The starting design is an antibody Fv directed against the putative septation protein SpoVG from Mycoplasmatota. All structures and outcomes described here come from computer modelling, so they are predictions of binding and not measurements.

Target sequence: MQVTDVKIRKISGESRLRGVASITFDNSFVLNDIRVIEGARGIFIAMPSRKTTKGTFRDIAHPVNTETRQIIEECIKVKYQDLLDNPVEEEHEK

Starting design: VH: QVQLVQSGGGVVQPRRSLRLSCAASGFTFSSSAMHWVRQAPGKGLEWVAVIYSSGSLKYYADSVKGRFTVSRDNSKNTLYLQMNSLRAEDTSVYYCARQRKRSRSSGFLSWSFDTWGQGTLVTVSS VL: QPVLTQPPSASGSPGQRVTISCSGSSSNIGFAPVNWYQQLPGTAPKLLIYSNDKRPSGVPDRFSGSKSGTSASLAISGLQSEDEAVYYCAAFDLRNTPSLVFGGGTKLTVL

Predicted complex (target, then binder):
């Protein structure tokens, strides 16, 4: 299972939510509503979830092994950081 | 003029340390991701490390993890590579490179390097 | 060993067209844009092609790139003596942590 696209919409405001990501696997499956959240220990990536009848949250989708979780999270962190580094560049492409 | 000027190379014995510097000018260094790429004599290019603008997000090639540390001082517009526990296979010309910027919310991850330093030779020999 | 595979050499006569292949996998070229670098003897690499087929300012339009599946190609038309260099393909790789992988390089000789 390979990541074949990453999209992020940045969110500005007072909440801890910094962005909403979608990730495409094998050009075949997209997972939407992955959240980029500023937590106490820095940025973390939260899987899409729904509120249960008990008032807790459960993931709609999640990686089932550490390797896949790391790939998803690191891809989104890199993309997010790339977006933060723009558009302050003053130089044009040569 | 966009420019990367490197220093800090030399000849060093195995298991010793060396720090490379890369001084930037002509662009906003503090908002640019920066990379190190090396080339062993007569060989091809090997990516070594990246550091993002804040200095907190970093990645390394497996061949250097735990031995090399990339860092930056945004107030001095300078990129560094601290190389510890050097081995003969670390002998290379080391290049610093600037990641090309692109302002898009969608699209793909790409590390392309639009500006390169002149290269610094590091020779590790006993 | 380089993760991306390129032929070690290529050659052509002035005015001819040469292509240089780059073969990767689904963890790199299969999803990430391909970049090409030109390295003239004794100099640092120079970005030649980015985003599969885009040329930076100052790169002549006789250089072109393409990508299909897990493979990429650099084409040089109207070959000139100053094109004699080593050409590297590169792509972002996601097998584990983010990294960049290069091809082994192709030494182009202009006959």
């Amino acid at each position: 299972m390979q990541v074949t696209d990453v999209k992020i919409r940045k969110i500005s405001g007072e909440s801890r939510l910094r962005g909403v990501a979608s990730i495409t696997f094998d050009n075949s499956f997209v997972l939407n509503d992955i959240r980029v959240i500023e937590g106490a220990r820095g940025i973390f990536i939260a899987m899409p979830s729904r509120k249960t009848t008990k008032g807790t949250f459960r993931d709609i989708a999640h990686p089932v092994n550490t390797e896949t979780r790391q790939i998803i999270e690191e891809c989104i962190k890199v993309k997010y950081q790339d977006l933060l580094d723009n558009p302050v560049e003053e130089e044009h492409e040569k | 003029q966009v420019q990367l000027v490197q220093s800090g190379g030399g000849v060093v014995q195995p298991r010793r340390s060396l720090r490379l510097s890369c001084a930037a000018s002509g662009f906003t260094f503090s908002s640019s991701a920066m990379h190190w790429v090396r080339q062993a004599p007569g060989k091809g290019l090997e990516w070594v490390a990246v550091i993002y603008s804040s200095g907190s997000l970093k990645y390394y090639a497996d061949s250097v993890k735990g031995r090399f540390t990339v860092s930056r001082d945004n107030s001095k517009n300078t990129l560094y590579l601290q190389m510890n526990s050097l081995r003969a296979e670390d002998t290379s010309v080391y290049y610093c490179a600037r990641q090309r910027k692109r302002s898009r919310s969608s699209g793909f991850l790409s590390w392309s390097f639009d500006t390169w330093g002149q290269g610094t030779l590091v020779t590790v020999s006993s | 060993q380089p993760v991306l595979t390129q032929p070690p050499s290529a050659s052509g006569s002035p005015g001819q067209r040469v292509t240089i292949s780059c073969s990767g996998s689904s963890s790199n070229i299969g999803f990430a844009p391909v970049n090409w670098y030109q390295q003239l003897p004794g100099t640092a690499p120079k970005l030649l092609i980015y985003s599969n087929d885009k040329r930076p300012s100052g790169v002549p339009d006789r250089f072109s790139g393409s990508k299909s599946g897990t493979s990429a190609s650099l084409a040089i038309s109207g070959l000139q003596s100053e094109d004699e260099a080593v050409y590297y393909c590169a792509a972002f790789d996601l097998r584990n942590t983010p990294s960049l992988v290069f091809g082994g390089g192709t030494k182009l000789t202009v006959l």

Residues are numbered sequentially along each chain, without an antibody numbering scheme. The Fv sits mainly on the target helix spanning Gln70 to Asp85. In CDR-H2, heavy-chain Tyr52, Ser53, Leu57 and Tyr59 line the helix from target Glu74 to Asp85. CDR-H3 reaches the same helix, the loop after it at Asn86 and the N-terminal strand, with heavy-chain Leu109 and Trp111 both against target Val78. Light-chain Phe31 meets target Val3 and Thr4, while light-chain Leu94 and Pro98 rest on the helix. Each variant is built on, and compared with, the best design so far, called the parent.

Light-chain Leu94Ile, in CDR-L3, is predicted to be neutral. Both side chains lie against Cys75 of the target helix. They have the same volume and similar hydrophobicity, and the contact apparently tolerates the shifted branch point. The parent keeps leucine.

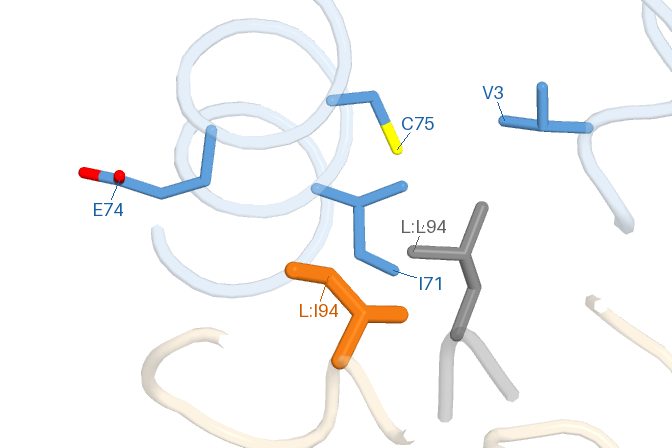
Light-chain Leu94Ile near target Val3, Ile71, Glu74 and Cys75, with the old side chain in gray, the new one in orange and target residues in blue. Only one of the repeated predictions is pictured each time, with dashes for its possible hydrogen bonds; the text follows the consensus of the predictions, so the two can differ.

Heavy-chain Ser103Thr, in CDR-H3, leaves predicted affinity essentially unchanged. Serine grazes target Asn86 and Pro87, and threonine makes similarly faint contact with Pro87, Val88 and Glu89. An extra methyl group at this loose edge seems to matter little, and it is not carried forward.

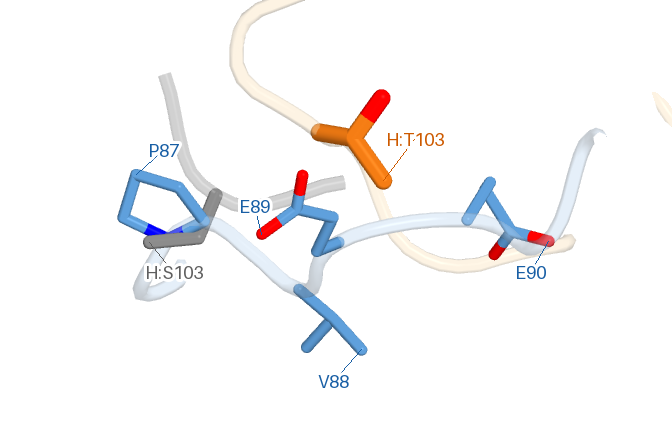
Heavy-chain Ser103Thr near target Pro87, Val88, Glu89 and Glu90, with the parent superposed on the variant's pose.

With heavy-chain Tyr59Glu, in CDR-H2, predicted affinity decreases. The tyrosine hydrogen-bonds to target Glu74 and covers both that residue and Val78, whereas the variant cannot be placed reliably on the target. Glutamate would remove this nonpolar cover and bring a negative charge next to Glu74, which plausibly explains the loss. Tyrosine stays.

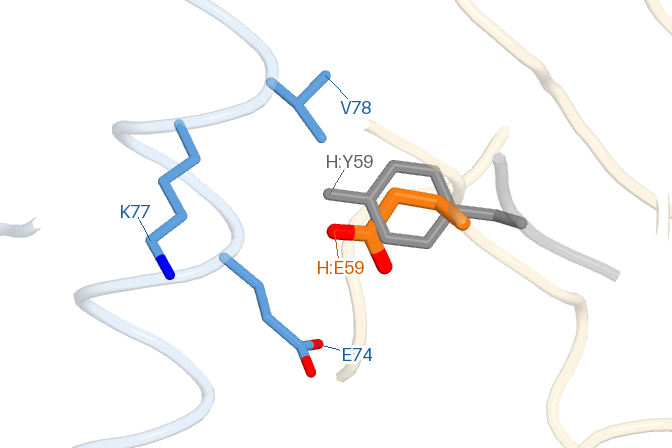
Heavy-chain Tyr59Glu beside target Glu74, Lys77 and Val78.

Heavy-chain Phe108Gln, in CDR-H3, is predicted to be beneficial. The phenylalanine lies on Thr4 and Asp5 of the target strand, while the glutamine only brushes Asp5 and Lys79. Elsewhere, light-chain Phe92 gains contact with target Val78. A flexible amide may suit these polar surroundings better than a ring and let the Fv settle on the helix, although the local contacts alone do not explain the gain. This variant becomes the parent.

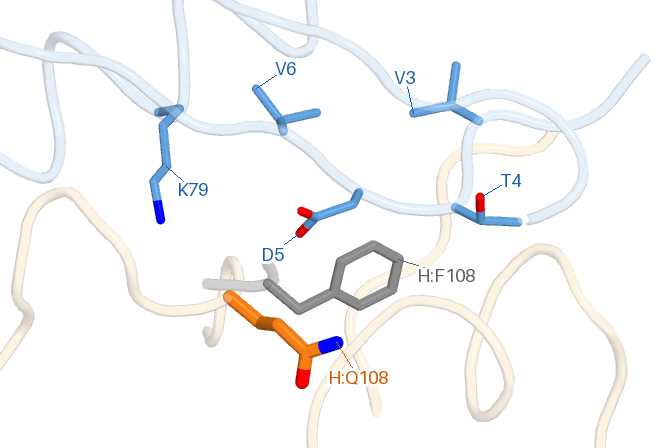
Heavy-chain Phe108Gln with target Val3, Thr4, Asp5, Val6 and Lys79.

Heavy-chain Tyr52Ser, in CDR-H2, causes a large decrease in predicted affinity. In the parent, the ring rests across Gln81 and Asp82 of the target helix, and without it no convincing binding mode emerges. Serine retains a hydroxyl but is probably too short to cover this surface, so the substitution is dropped.

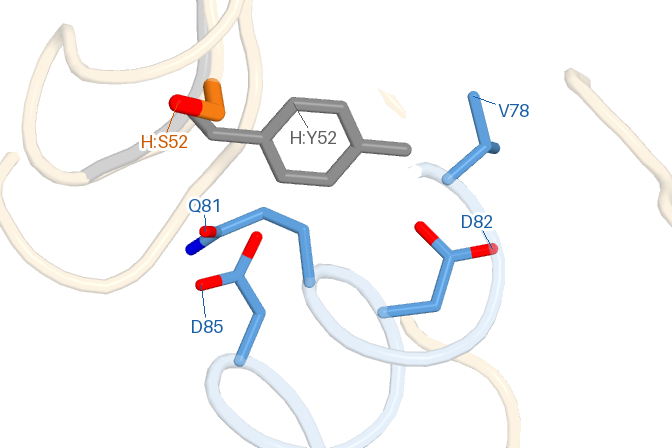
Heavy-chain Tyr52Ser with target Val78, Gln81, Asp82 and Asp85.

The combination of heavy-chain Gln108Phe, heavy-chain Trp111Tyr and light-chain Ala32Ile is predicted to be strongly deleterious. It reverses the earlier substitution at heavy-chain 108, shrinks the CDR-H3 aromatic that meets target Val78, and enlarges a CDR-L1 residue with no persistent target contact. The resulting complex is too uncertain to interpret. Since the starting design accommodates the phenylalanine, the reversion is unlikely to be the whole cause, but the contributions cannot be separated. None is kept.

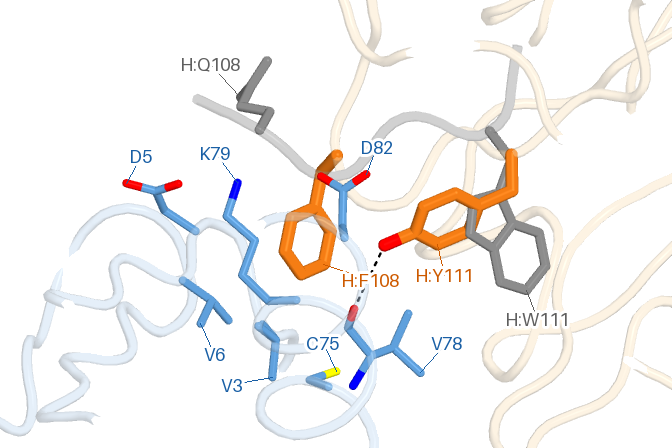
Heavy-chain Gln108Phe and Trp111Tyr with target Val3, Asp5, Val6, Cys75, Val78, Lys79 and Asp82.

Predicted affinity decreases sharply with heavy-chain Ala33Asn, in CDR-H1. The alanine makes only marginal contact with target Asp85, yet the variant has no well-defined placement. The lost contact is too slight to account for this. A larger, polar side chain may crowd the neighbouring loops that hold the helix, and the parent retains alanine.

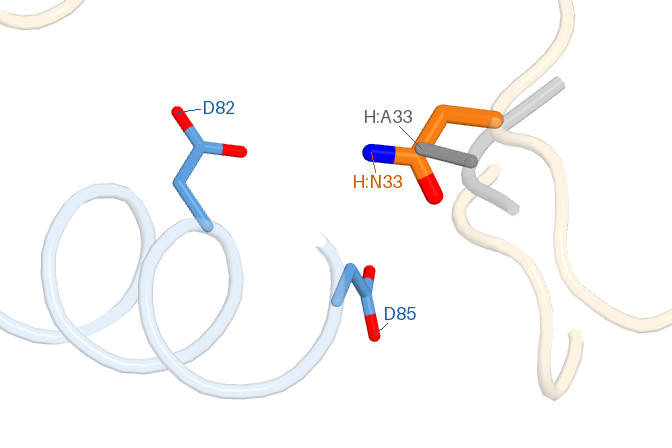
Heavy-chain Ala33Asn near target Asp82 and Asp85.

Heavy-chain Ser103Tyr also produces a large decrease in predicted affinity. The serine just reaches target Pro87 and Val88 in this parent, and the variant's position on the target is unresolved. Because threonine is tolerated here, the likely difficulty is the bulk of the ring, which may obstruct the target loop or reshape CDR-H3. Serine is retained.

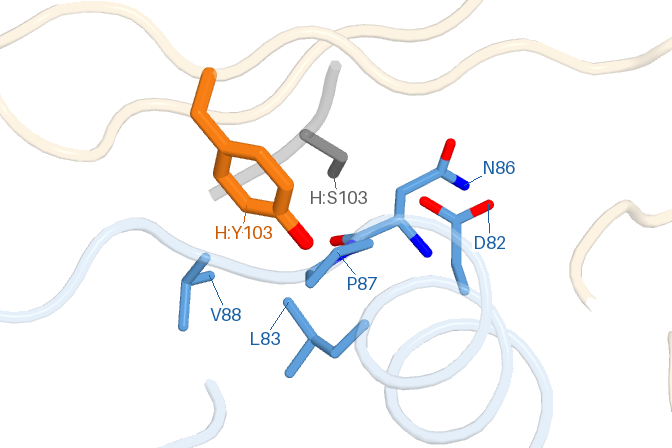
Heavy-chain Ser103Tyr near target Asp82, Leu83, Asn86, Pro87 and Val88, with the variant superposed on the parent's pose.

Together, heavy-chain Arg100Leu, heavy-chain Trp111Tyr and light-chain Thr97Pro are predicted to be highly deleterious. In the parent, the arginine skims target Asn86, the threonine skims Gln70, and the tryptophan sits against Val78. No dependable complex is obtained for the variant, which is discarded. Trp111Tyr is common to this set and the previous triple substitution, making it a suspect, but it is not tested alone. Removing a charge from CDR-H3 or stiffening CDR-L3 with proline could also contribute.

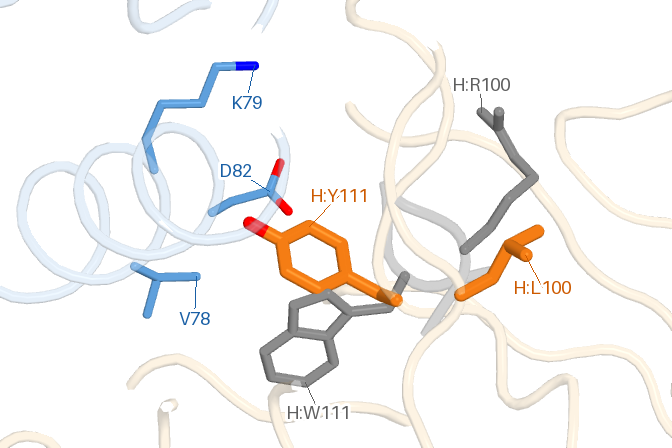
Heavy-chain Trp111Tyr and Arg100Leu with target Val78, Lys79 and Asp82.

Heavy-chain Leu109Met, in CDR-H3, is predicted to be neutral. Leucine contacts target Val78 and Lys79 in this parent, and the longer methionine extends to Val6 and Cys75 as well, bridging strand and helix. The site evidently has room for a longer nonpolar side chain, though the flexibility of methionine may offset the added contact. The parent is unchanged.

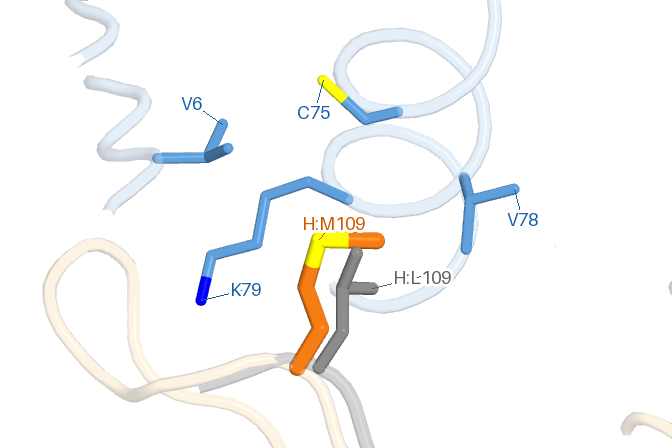
Heavy-chain Leu109Met with target Val6, Cys75, Val78 and Lys79.

For heavy-chain Tyr52Asp, predicted affinity decreases steeply. The ring's contact with target Gln81 and Asp82 is given up, and the Fv finds no reliable position. Like serine, aspartate is probably too small to replace the ring, and it would also put a carboxylate near target Asp82 and Asp85. It is not adopted.

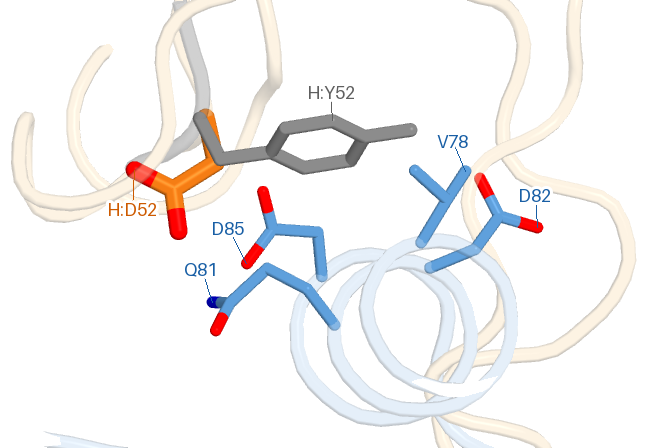
Heavy-chain Tyr52Asp near target Val78, Gln81, Asp82 and Asp85, with the variant superposed on the parent's pose.

Heavy-chain Ser32Lys, in CDR-H1, has no appreciable effect on predicted affinity. Serine lightly touches target Asp85, whereas lysine forms a salt bridge with Glu89, and light-chain Ser26 comes into contact with target Gln2. The charges are complementary, but an ion pair with a loop at the rim may gain little over leaving both groups in water. The parent keeps serine.

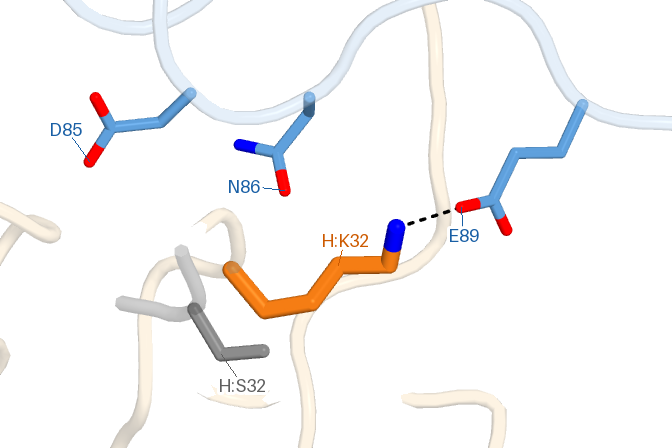
Heavy-chain Ser32Lys with target Asp85, Asn86 and Glu89.

Heavy-chain Ser53Ile, in CDR-H2, is predicted to be deleterious. Serine hydrogen-bonds to target Asp85 through both its backbone and its side chain. Isoleucine still lies against Asp85 but makes neither bond, and a contact gained between light-chain Ser26 and target Gln2 does not compensate. A hydrocarbon beside a carboxylate appears a poor exchange for these bonds, so serine remains.

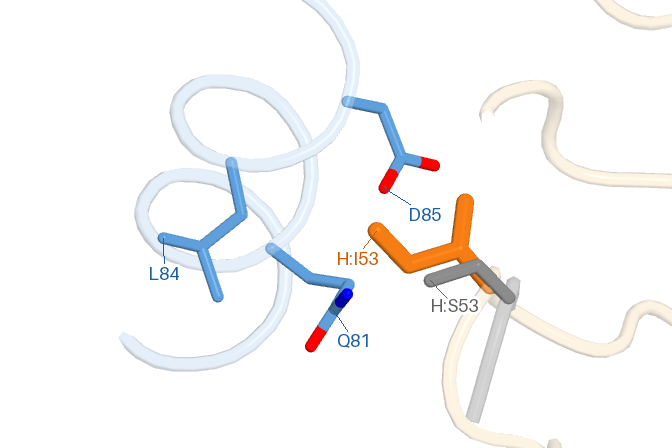
Heavy-chain Ser53Ile with target Gln81, Leu84 and Asp85.

With heavy-chain Leu109Tyr, predicted affinity increases greatly. The tyrosine preserves the leucine's contacts with target Val78 and Lys79, adds Val6 and Cys75, and hydrogen-bonds to the Cys75 backbone. Light-chain Thr97 gains contact with target Gln70, while heavy-chain Lys101 loses its packing against Asn86 and light-chain Phe92 withdraws from Val78. Methionine reaches the same target residues without a predicted benefit, so the advantage probably comes from the rigid ring, the hydrogen bond, or both. This variant is the new parent.

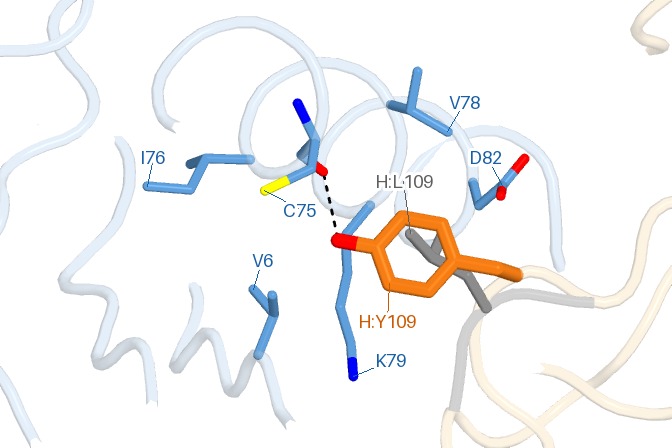
Heavy-chain Leu109Tyr with target Val6, Cys75, Ile76, Val78, Lys79 and Asp82.

Combining heavy-chain Tyr52Gln with light-chain Arg55Asp and Asn96Tyr leads to a large decrease in predicted affinity. In this parent, heavy-chain Tyr52 both covers target Gln81 and Asp82 and hydrogen-bonds to Asp82. Light-chain Arg55, in CDR-L2, has no lasting target contact, and light-chain Asn96, in CDR-L3, only grazes target Ile71. The variant cannot be docked with confidence and is set aside. Loss of the ring could suffice, given the serine and aspartate results, but the light-chain substitutions may contribute.

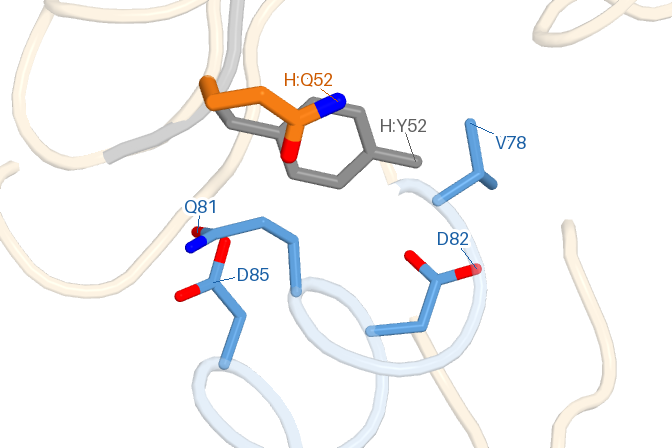
Heavy-chain Tyr52Gln near target Val78, Gln81, Asp82 and Asp85, with the variant superposed on the parent's pose.

The heavy-chain substitutions Tyr59Leu, Arg102Gly and Gly107Ile are jointly predicted to be beneficial. Leucine stays against target Glu74 but lacks the tyrosine's hydrogen bond and its contact with Val78. That bond is therefore dispensable in this context, consistent with the charge of glutamate being a liability in the earlier variant. In CDR-H3, the new glycine keeps the backbone hydrogen bond to target Asn86. The isoleucine, replacing a glycine with no steady contact in the parent, now lies against Asn86 as the arginine did.

Nearby, heavy-chain Ser56 gains a hydrogen bond to target Gln81, heavy-chain Leu57 meets Val78 and heavy-chain Arg104 meets Leu83, while light-chain Thr97 leaves Gln70. The gain may reflect a resettling of both heavy-chain loops and cannot be assigned to one substitution. All three are carried forward.

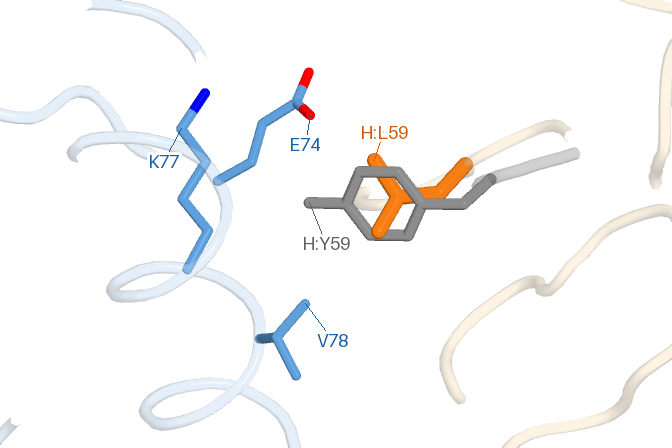
Heavy-chain Tyr59Leu with target Glu74, Lys77 and Val78.

Predicted affinity is about the same with heavy-chain Ser31Asn, in CDR-H1. Serine and asparagine both have only glancing contact with target Asp85. Exchanging small polar residues at the periphery apparently changes little, and the parent stands.

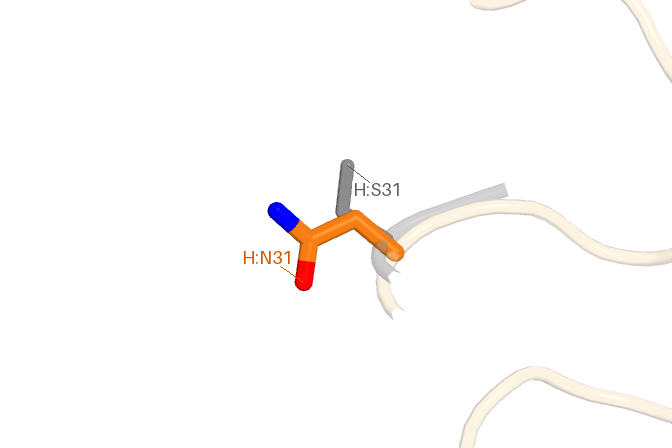
Heavy-chain Ser31Asn, with no target residue close enough to be drawn.

Heavy-chain Tyr52Arg is predicted to be strongly deleterious. The tyrosine's packing on target Gln81 and Asp82 and its hydrogen bond to Asp82 disappear. The Fv adopts a different pose, in which the arginine forms a salt bridge with target Glu74. A positive charge might seem suited to this acidic helix, but the result suggests that the ring's shape matters more. The substitution is rejected.

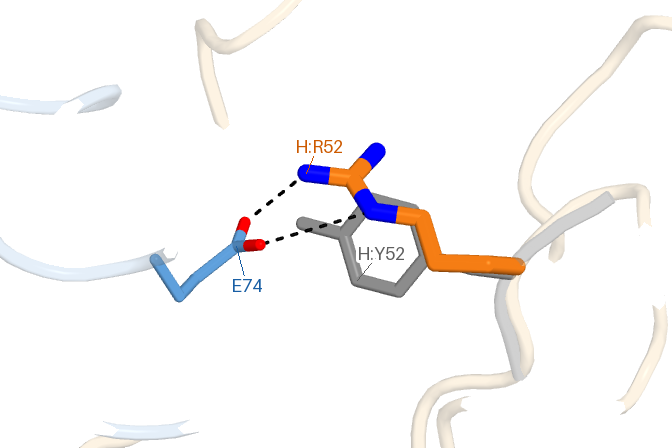
Heavy-chain Tyr52Arg with target Glu74, with the parent superposed on the variant's pose.

The best design overall carries heavy-chain Tyr59Leu, Arg102Gly, Gly107Ile, Phe108Gln and Leu109Tyr, with the light chain unchanged. Its predicted affinity is much higher than that of the starting design, and its interface is modelled with confidence.

Final design: VH: QVQLVQSGGGVVQPRRSLRLSCAASGFTFSSSAMHWVRQAPGKGLEWVAVIYSSGSLKLYADSVKGRFTVSRDNSKNTLYLQMNSLRAEDTSVYYCARQRKGSRSSIQYSWSFDTWGQGTLVTVSS VL: QPVLTQPPSASGSPGQRVTISCSGSSSNIGFAPVNWYQQLPGTAPKLLIYSNDKRPSGVPDRFSGSKSGTSASLAISGLQSEDEAVYYCAAFDLRNTPSLVFGGGTKLTVL

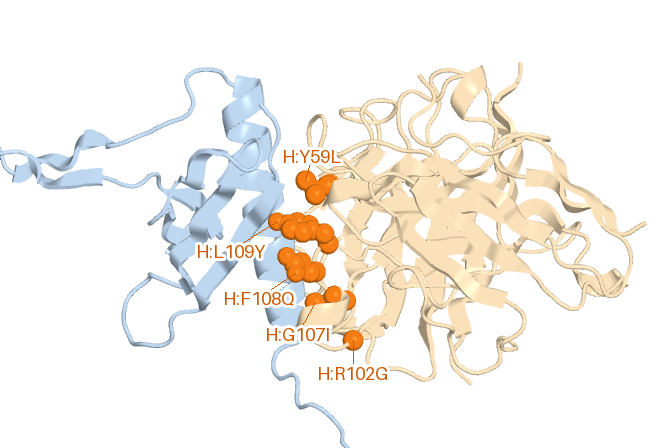
The whole final complex, with the target in pale blue, the binder in pale orange and side chains that differ from the start as orange spheres.

The predictions favor a binder that covers the nonpolar face of the target helix and supplies hydrogen bonds to its acidic end. The clearest preferences are for tyrosine at heavy-chain 109, between target Val6, Cys75, Val78 and Lys79, and at heavy-chain 52, over Gln81 and Asp82. Target Val78 is further enclosed by heavy-chain Leu57 and Trp111 and light-chain Phe92, although their roles are not tested individually. Light-chain 94 accepts either leucine or isoleucine against target Cys75.

Among the polar contacts, heavy-chain 53 favors a small hydrogen-bond donor for target Asp85, and heavy-chain Ser56 and Gln99 bond to Gln81 and Asp82. Heavy-chain 108 favors glutamine over phenylalanine. An uncharged residue suits heavy-chain 59 beside target Glu74, with leucine supported only alongside heavy-chain Gly102 and Ile107, which both meet target Asn86.

The predictions disfavor replacing heavy-chain Tyr52 with small or charged residues, placing a carboxylate beside the acidic helix, and introducing asparagine at heavy-chain 33 or a bulky ring at heavy-chain 103. Conservative exchanges and an added salt bridge at the rim bring no predicted benefit.